# Designing a nanobody against SecA

The target is preprotein translocase subunit SecA from Bacillaceae, possibly just one domain of it.

Target sequence: MFVVYFFENKNLLLTQLLRHVPSVGEDLKIKGRKGKVSSVTNVEEQKFHVQIVLETVKKTTLVSAADNSKKKKR

Starting nanobody, numbered sequentially like the target: QVQLVESGGGLVQPGGSLRLSCAASRSISSMYEVGWYRQAPGKERESVASHNRDVGIIYADSVKGRFTISRDNAKNTVYLQMNSLKPEDTAVYYCTTLRSNSIHWSWGQGTQVTVSS

Backbone model:
């Protein structure tokens, strides 16, 4: 298990215990917000700092809803 | 910005116990994480125990069942109870804290623990 600290710039979002450390470019969801891993730093053997670029909540809802709808129908 | 002062280290025989204390200059109840690291001669610094707001208490595998992290918010102090000490536990032990508005851990100056006959 790895201890992974998730940051948006200088803001600590949360910490998680994970079997696998996220990779740069990976899409993920943090506290209900979609984001992408921008960097991964190993700060000691089992601890990692992961920077996330979060999508804005006010991004066009119609576009996001359509994408999810199509994926779920398929 | 947080000043941390460790105490309670010393020389102890294998199988013995020590309790480390860490006095903080700011309220520890507001800290996102408090913890203990150690560094033995010729080795990299390693996490020993931490108490993180999101994931709770985490111990290194090498100390599970022997060490206990705790805190006293009223005394503004973090503790590390070390039982069943082994020569491999010989190191300088550092108290650490992380504030919720920072990405940099604060570190104390360390306290020496030596486990030897």
């Amino acid at each position: 298990m790895f201890v992974v600290y998730f940051f948006e710039n200088k803001n600590l979002l949360l910490t998680q215990l994970l079997r696998h450390v996220p990779s740069v470019g990976e899409d993920l969801k943090i506290k209900g917000r979609k984001g992408k891993v921008s960097s991964v730093t190993n700060v000691e053997e089992q601890k990692f700092h992961v920077q996330i670029v979060l999508e804005t909540v006010k991004k066009t809802t119609l576009v996001s809803a359509a994408d999810n709808s199509k994926k779920k129908k398929r | 910005q947080v000043q941390l002062v460790e105490s309670g280290g010393g020389l102890v025989q294998p199988g013995g116990s020590l309790r480390l204390s860490c006095a903080a200059s700011r309220s520890i109840s507001s800290m996102y994480e408090v913890g203990w690291y150690r560094q033995a001669p010729g080795k990299e610094r390693e996490s020993v125990a931490s108490h993180n707001r999101d994931v709770g208490i985490i111990y290194a595998d090498s100390v599970k069942g022997r060490f206990t992290i705790s805190r006293d918010n009223a005394k503004n102090t973090v503790y590390l109870q070390m039982n069943s000490l082994k020569p491999e536990d010989t190191a300088v032990y550092y108290c650490t804290t992380l504030r919720s508005n920072s990405i940099h851990w604060s570190w104390g100056q360390g306290t020496q623990v030596t486990v030897s006959s």

All structures and effects here are computed, by comparing predicted interfaces, and none is measured.

## Round 1: Leu98Arg

Problem: The starting design is the first template, meaning the best design so far. Its CDR3 residue Leu98 only brushes target Leu12. Is Leu98Arg predicted to weaken or strengthen binding?

Solution: Weaken, and greatly. No reliable pose emerges, probably because a long, charged side chain suits this hydrophobic spot poorly. The template stays.

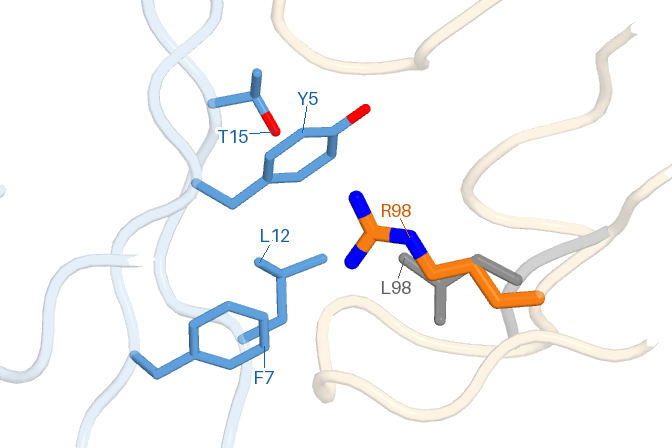
Leu98Arg laid onto the template's pose, with the old side chain gray, the new one orange and target Tyr5, Phe7, Leu12 and Thr15 blue. Each close-up shows one of several predicted models, with close polar atoms joined by dashes; a bond that most other predictions lack is treated as absent in the text.

## Round 2: Asp54Glu

Problem: In CDR2, Asp54 rests against target Leu14 and Thr15 and hydrogen-bonds to the Thr15 backbone. Would dropping Asp54Glu from the panel mean missing a better binder?

Solution: No, drop it; predicted binding declines. Glu54 keeps the hydrogen bond and the Leu14 contact but stops packing against Thr15, which binder Tyr32 now does. The longer acid probably fits less snugly.

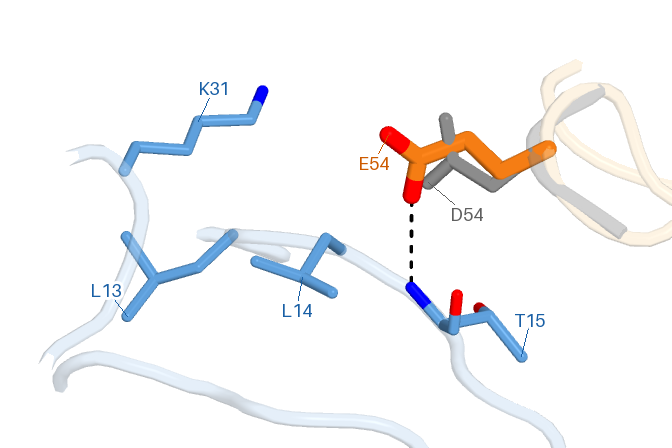
Asp54Glu beside target Leu13, Leu14, Thr15 and Lys31.

## Round 3: Ile103Pro

Problem: Ile103 in CDR3 lies against target Phe7 and Lys10. What is the impact of Ile103Pro on predicted binding strength?

Solution: It increases, and this variant becomes the template. Pro103 keeps both contacts. Binder Ser100 gains a backbone-to-backbone hydrogen bond with target Leu12, while binder Tyr32 and Leu98 settle against target Thr15 and Tyr5 respectively. Binder Ser47 loses its hydrogen bond to target Lys47. Proline restricts the backbone, so it may hold CDR3 in a shape that matches the target's strand.

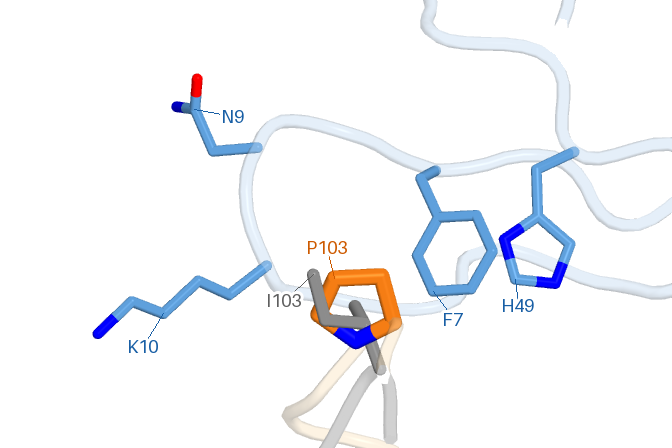
Ile103Pro beside target Phe7, Asn9, Lys10 and His49.

## Round 4: Glu33Tyr

Problem: Glu33 in CDR1 touches and hydrogen-bonds to target Tyr5, and forms a salt bridge with target Lys47. Would you expect Glu33Tyr to destabilise the complex?

Solution: Yes, the predicted complex is severely destabilised, with no dependable pose. A neutral ring cannot form the salt bridge, which likely matters here. The template is unchanged.

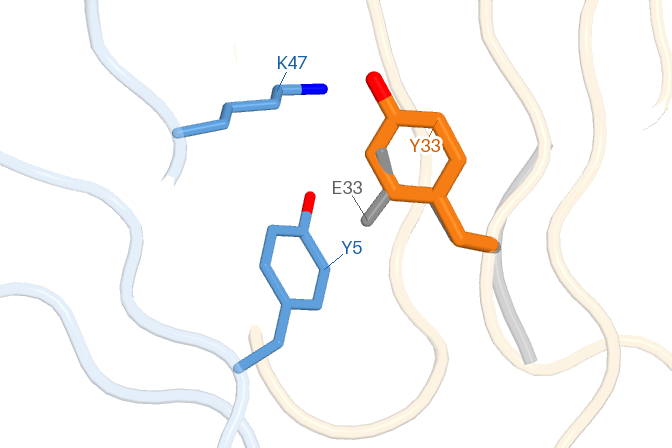
Glu33Tyr laid onto the template's pose, near target Tyr5 and Lys47.

## Round 5: Trp105Met

Problem: Trp105 in CDR3 leans on target Tyr5 and hydrogen-bonds to target His49. Does Trp105Met weaken or strengthen predicted binding?

Solution: It strengthens it, and joins Ile103Pro in the template. Met105 itself makes no lasting target contact. However, the binder's framework residue Ser47 now packs against target Glu44, makes a backbone hydrogen bond to it, and regains its bond to target Lys47. Removing the bulky ring may let the framework sit closer.

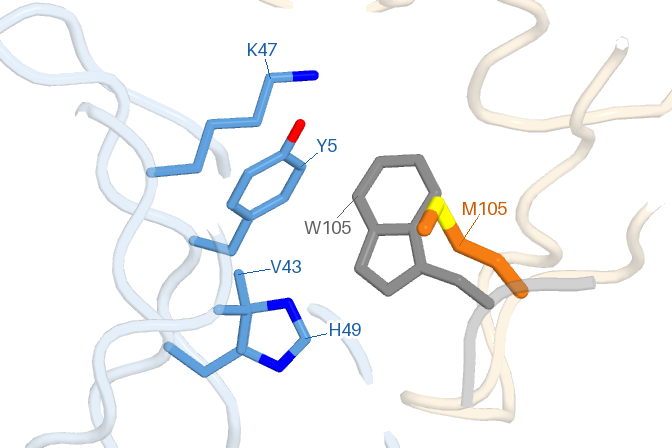
Trp105Met beside target Tyr5, Val43, Lys47 and His49.

## Round 6: Leu98Arg

Problem: In the current template, binder Leu98 sits against target Tyr5. Would leaving out Leu98Arg in this setting mean missing a better binder?

Solution: No, leave it out; predicted binding falls steeply, again without a credible pose. The same result in a different template suggests that the position itself tolerates arginine poorly.

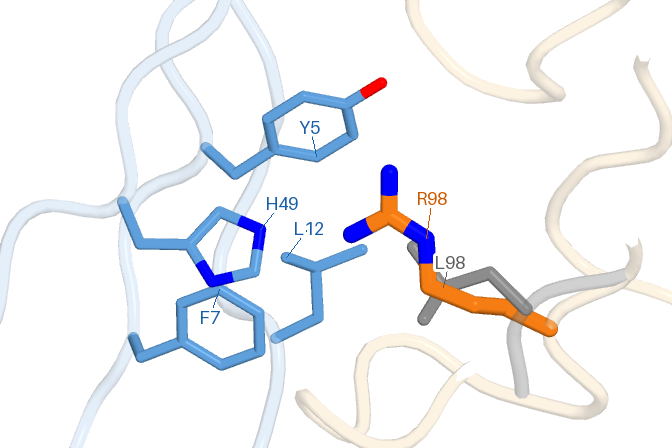
Leu98Arg laid onto the template's pose, near target Tyr5, Phe7, Leu12 and His49.

## Round 7: Leu98Met

Problem: Binder Leu98 still contacts target Tyr5. Identify the impact of Leu98Met on predicted binding strength.

Solution: It decreases, so leucine stays. Met98 also touches Tyr5, leaving the contacts with no clear explanation. Leucine's branched, less flexible shape may fill the space better, while methionine's hydrophobicity could be why it fares less poorly than arginine.

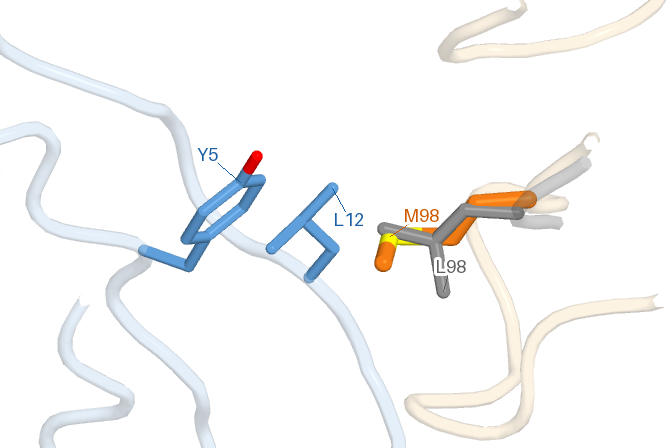
Leu98Met beside target Tyr5 and Leu12.

## Round 8: Asp54Tyr

Problem: Binder Asp54 lies along target Leu14 and Thr15, bonding to the latter's backbone. Would you expect Asp54Tyr to destabilise the complex?

Solution: Yes, the predicted loss is large, and no trustworthy pose is found. Tyrosine adds bulk and removes the charge, and either could disturb this close approach to the strand. Asp54 remains.

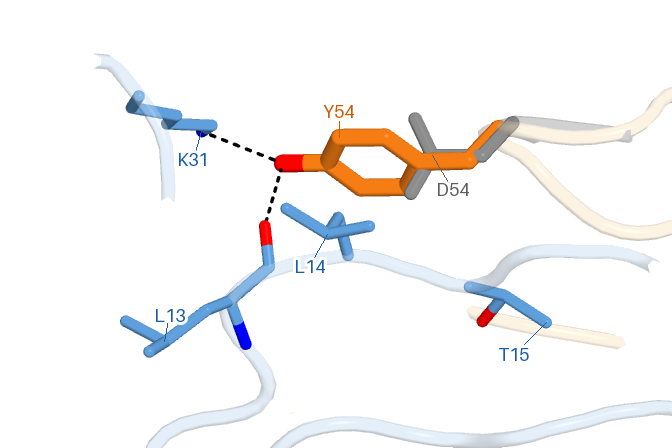
Asp54Tyr beside target Leu13, Leu14, Thr15 and Lys31.

## Round 9: Asn52Leu

Problem: Asn52 in CDR2 both touches and hydrogen-bonds to target Thr15. Is Asn52Leu expected to weaken or strengthen binding?

Solution: Weaken, sharply, leaving the pose uncertain. Leucine is about the size of asparagine, but its side chain cannot hydrogen-bond, which points to a need for the polar amide. The template stands.

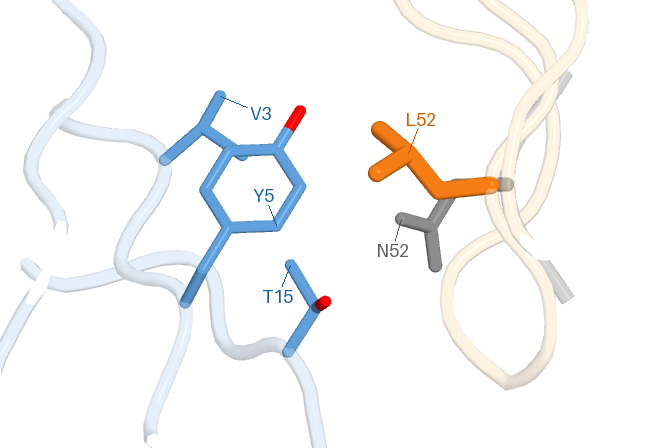
Asn52Leu laid onto the template's pose, near target Val3, Tyr5 and Thr15.

## Round 10: Asp54Asn

Problem: Binder Asp54 contacts target Leu14 and Thr15, with a hydrogen bond to the Thr15 backbone. Would skipping Asp54Asn mean missing a better binder?

Solution: No, skip it; predicted binding is far weaker. Asn54 keeps all those contacts, so they do not explain the loss. Both neutral replacements fare worse than glutamate, suggesting that negative charge matters most and short length also helps. Nearby target Lys31 might be why, although no salt bridge is seen.

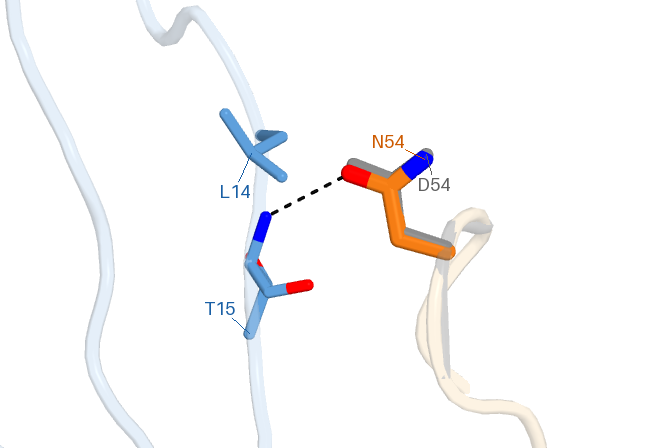
Asp54Asn beside target Leu14 and Thr15.

## Round 11: Ile58Val

Problem: Ile58 in CDR2 rests on target Val3. What does Ile58Val do to predicted binding strength?

Solution: It is essentially unaffected, and the template keeps isoleucine. The shorter Val58 only grazes target Val3 and Leu17, so close packing here probably contributes little.

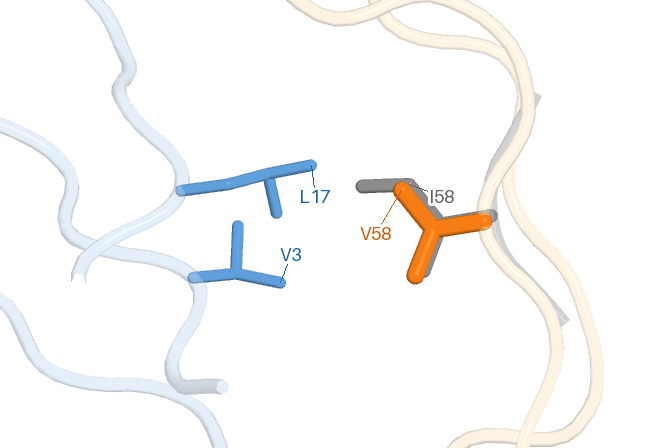
Ile58Val beside target Val3 and Leu17.

## Round 12: Ser50Leu

Problem: Ser50 in CDR2 makes only slight contact with target Lys47. Would you expect Ser50Leu to destabilise the complex?

Solution: Yes, the complex is predicted to be less stable, so serine stays. Leu50 just skims target Tyr5 and Lys47, and binder Ser47 stops packing against target Glu44. The added bulk may nudge the framework away without gaining useful contact.

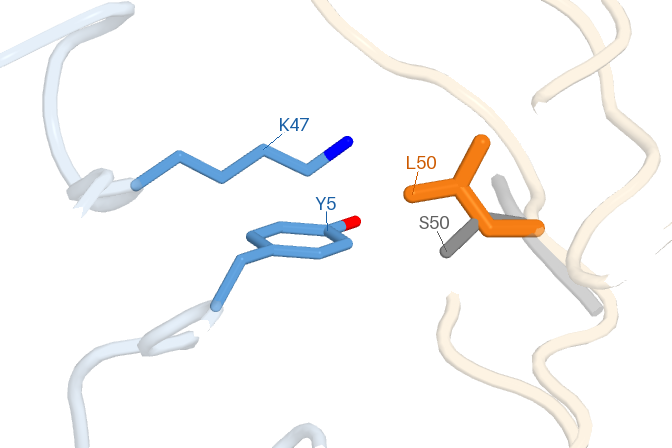
Ser50Leu beside target Tyr5 and Lys47.

## Round 13: Asn52Ser

Problem: Binder Asn52 meets target Thr15 through packing and a hydrogen bond. Does Asn52Ser weaken or strengthen predicted binding?

Solution: It weakens it greatly, with no convincing pose, and is set aside. Serine is polar but shorter. Taken with the leucine result, this suggests the position needs both asparagine's reach and its hydrogen bonding.

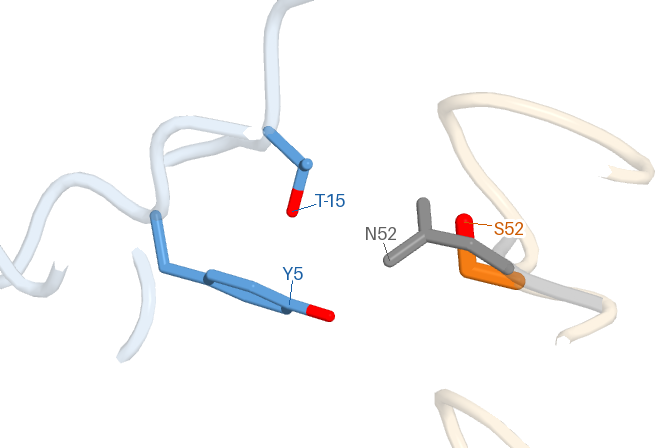
Asn52Ser laid onto the template's pose, near target Tyr5 and Thr15.

## Round 14: Ser100Ile

Problem: Ser100 in CDR3 pairs its backbone with that of target Leu12. Would dropping Ser100Ile mean missing a better binder?

Solution: No, drop it; predicted binding declines steeply. Ile100 keeps the backbone hydrogen bond and adds packing against Leu12, while binder Ser47 loses its packing against target Glu44. These shifts hardly account for so large a fall. Perhaps the branched side chain strains the loop or tilts the binder.

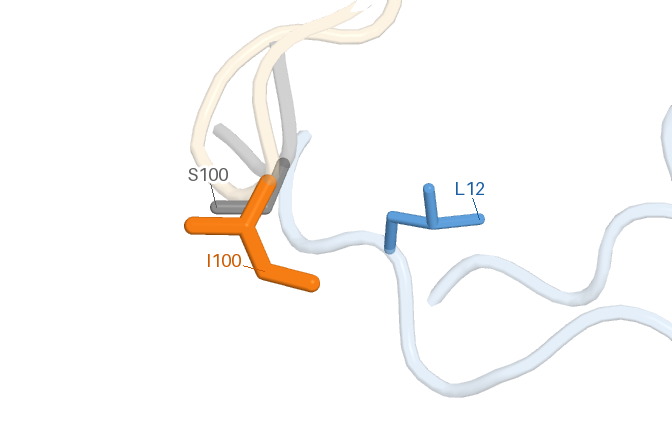
Ser100Ile beside target Leu12.

## Round 15: Tyr32Trp

Problem: Tyr32 in CDR1 lies on target Leu12 and hydrogen-bonds to target Thr15, including its backbone. Identify the impact of Tyr32Trp on predicted binding strength.

Solution: It increases, and the substitution enters the template. Trp32 spans target Leu12, Leu13 and Leu14 and still hydrogen-bonds to Thr15, though no longer to its backbone. Binder Leu98 also reaches target Leu12. The wider hydrophobic coverage probably outweighs the costs: binder Asp54 loses contact with target Leu14, and binder Arg53 comes near the like-charged target Lys31.

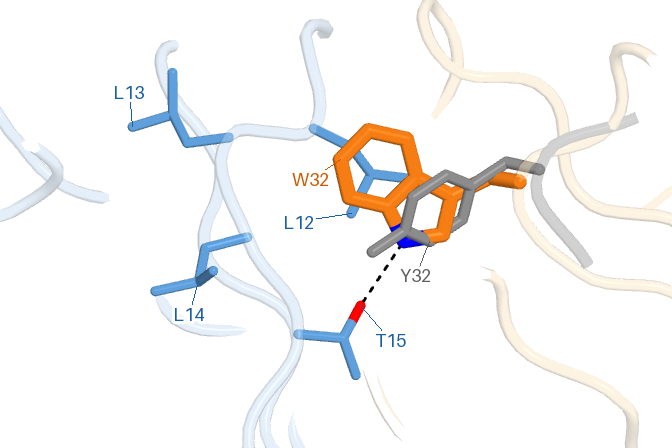
Tyr32Trp beside target Leu12, Leu13, Leu14 and Thr15.

## Round 16: Glu33Met

Problem: Binder Glu33 retains its packing and hydrogen bond with target Tyr5 and its salt bridge with target Lys47. Would you expect Glu33Met to destabilise the complex?

Solution: Yes, predicted stability drops sharply and no reliable pose remains. Methionine has similar length but no carboxylate. Since tyrosine also fares poorly, the acidic group is probably what counts. The template keeps Glu33.

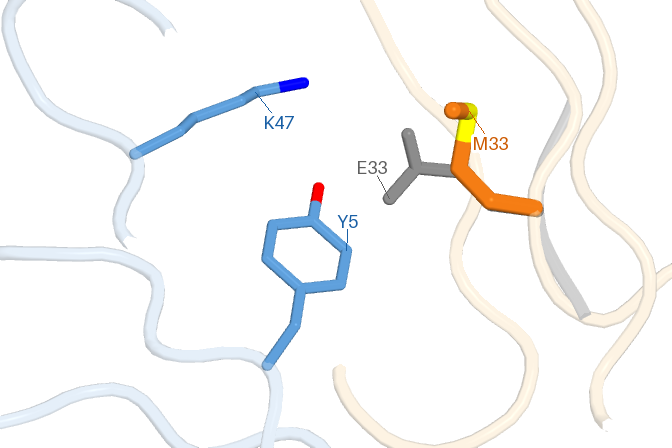
Glu33Met laid onto the template's pose, near target Tyr5 and Lys47.

## What this target wants from a binder

The best design is Tyr32Trp/Ile103Pro/Trp105Met. It is predicted to bind far better than the starting nanobody, and its interface is modelled with confidence.

Final sequence: QVQLVESGGGLVQPGGSLRLSCAASRSISSMWEVGWYRQAPGKERESVASHNRDVGIIYADSVKGRFTISRDNAKNTVYLQMNSLKPEDTAVYYCTTLRSNSPHMSWGQGTQVTVSS

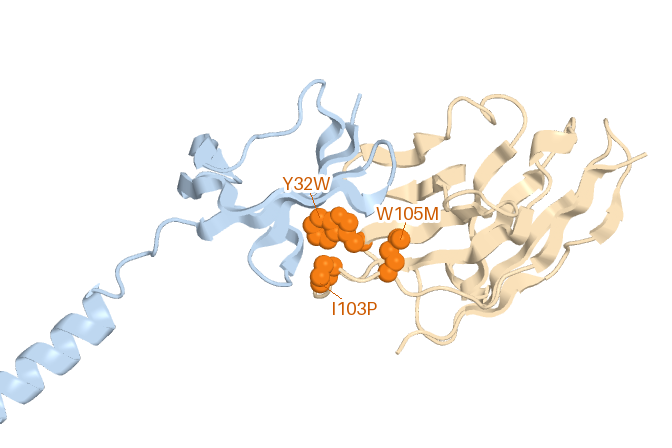
The whole final complex, with the target pale blue, the binder pale orange and the side chains that differ from the start as orange spheres.

Along the target strand from Leu12 to Leu17, the predictions favor hydrophobic cover with well-placed polar groups. At binder position 32, a broad aromatic covers the leucines. Around target Thr15, binder position 52 prefers asparagine's amide and position 54 a short acid. Binder Val55 contacts target Thr15, Gln16 and Leu17, but is untested.

At target Tyr5 and Lys47, they favor glutamate at binder position 33, with leucine at 98 against target Tyr5 and Leu12. The binder's framework residues Tyr37 and Ser47, also untested, hold target Glu44 and Lys47. In CDR3, proline suits position 103 against target Phe7 and Lys10, while the backbones of binder Ser100 and Ser102 pair with target Leu12 and Lys10 respectively. Position 105 does better with methionine than tryptophan, and position 58 accepts isoleucine or valine.

The predictions disfavor removing the negative charge at binder position 33 or 54, replacing Asn52, putting arginine or methionine at 98, and giving Ser50 or Ser100 bulky hydrophobic replacements. An added contact does not by itself improve predicted binding.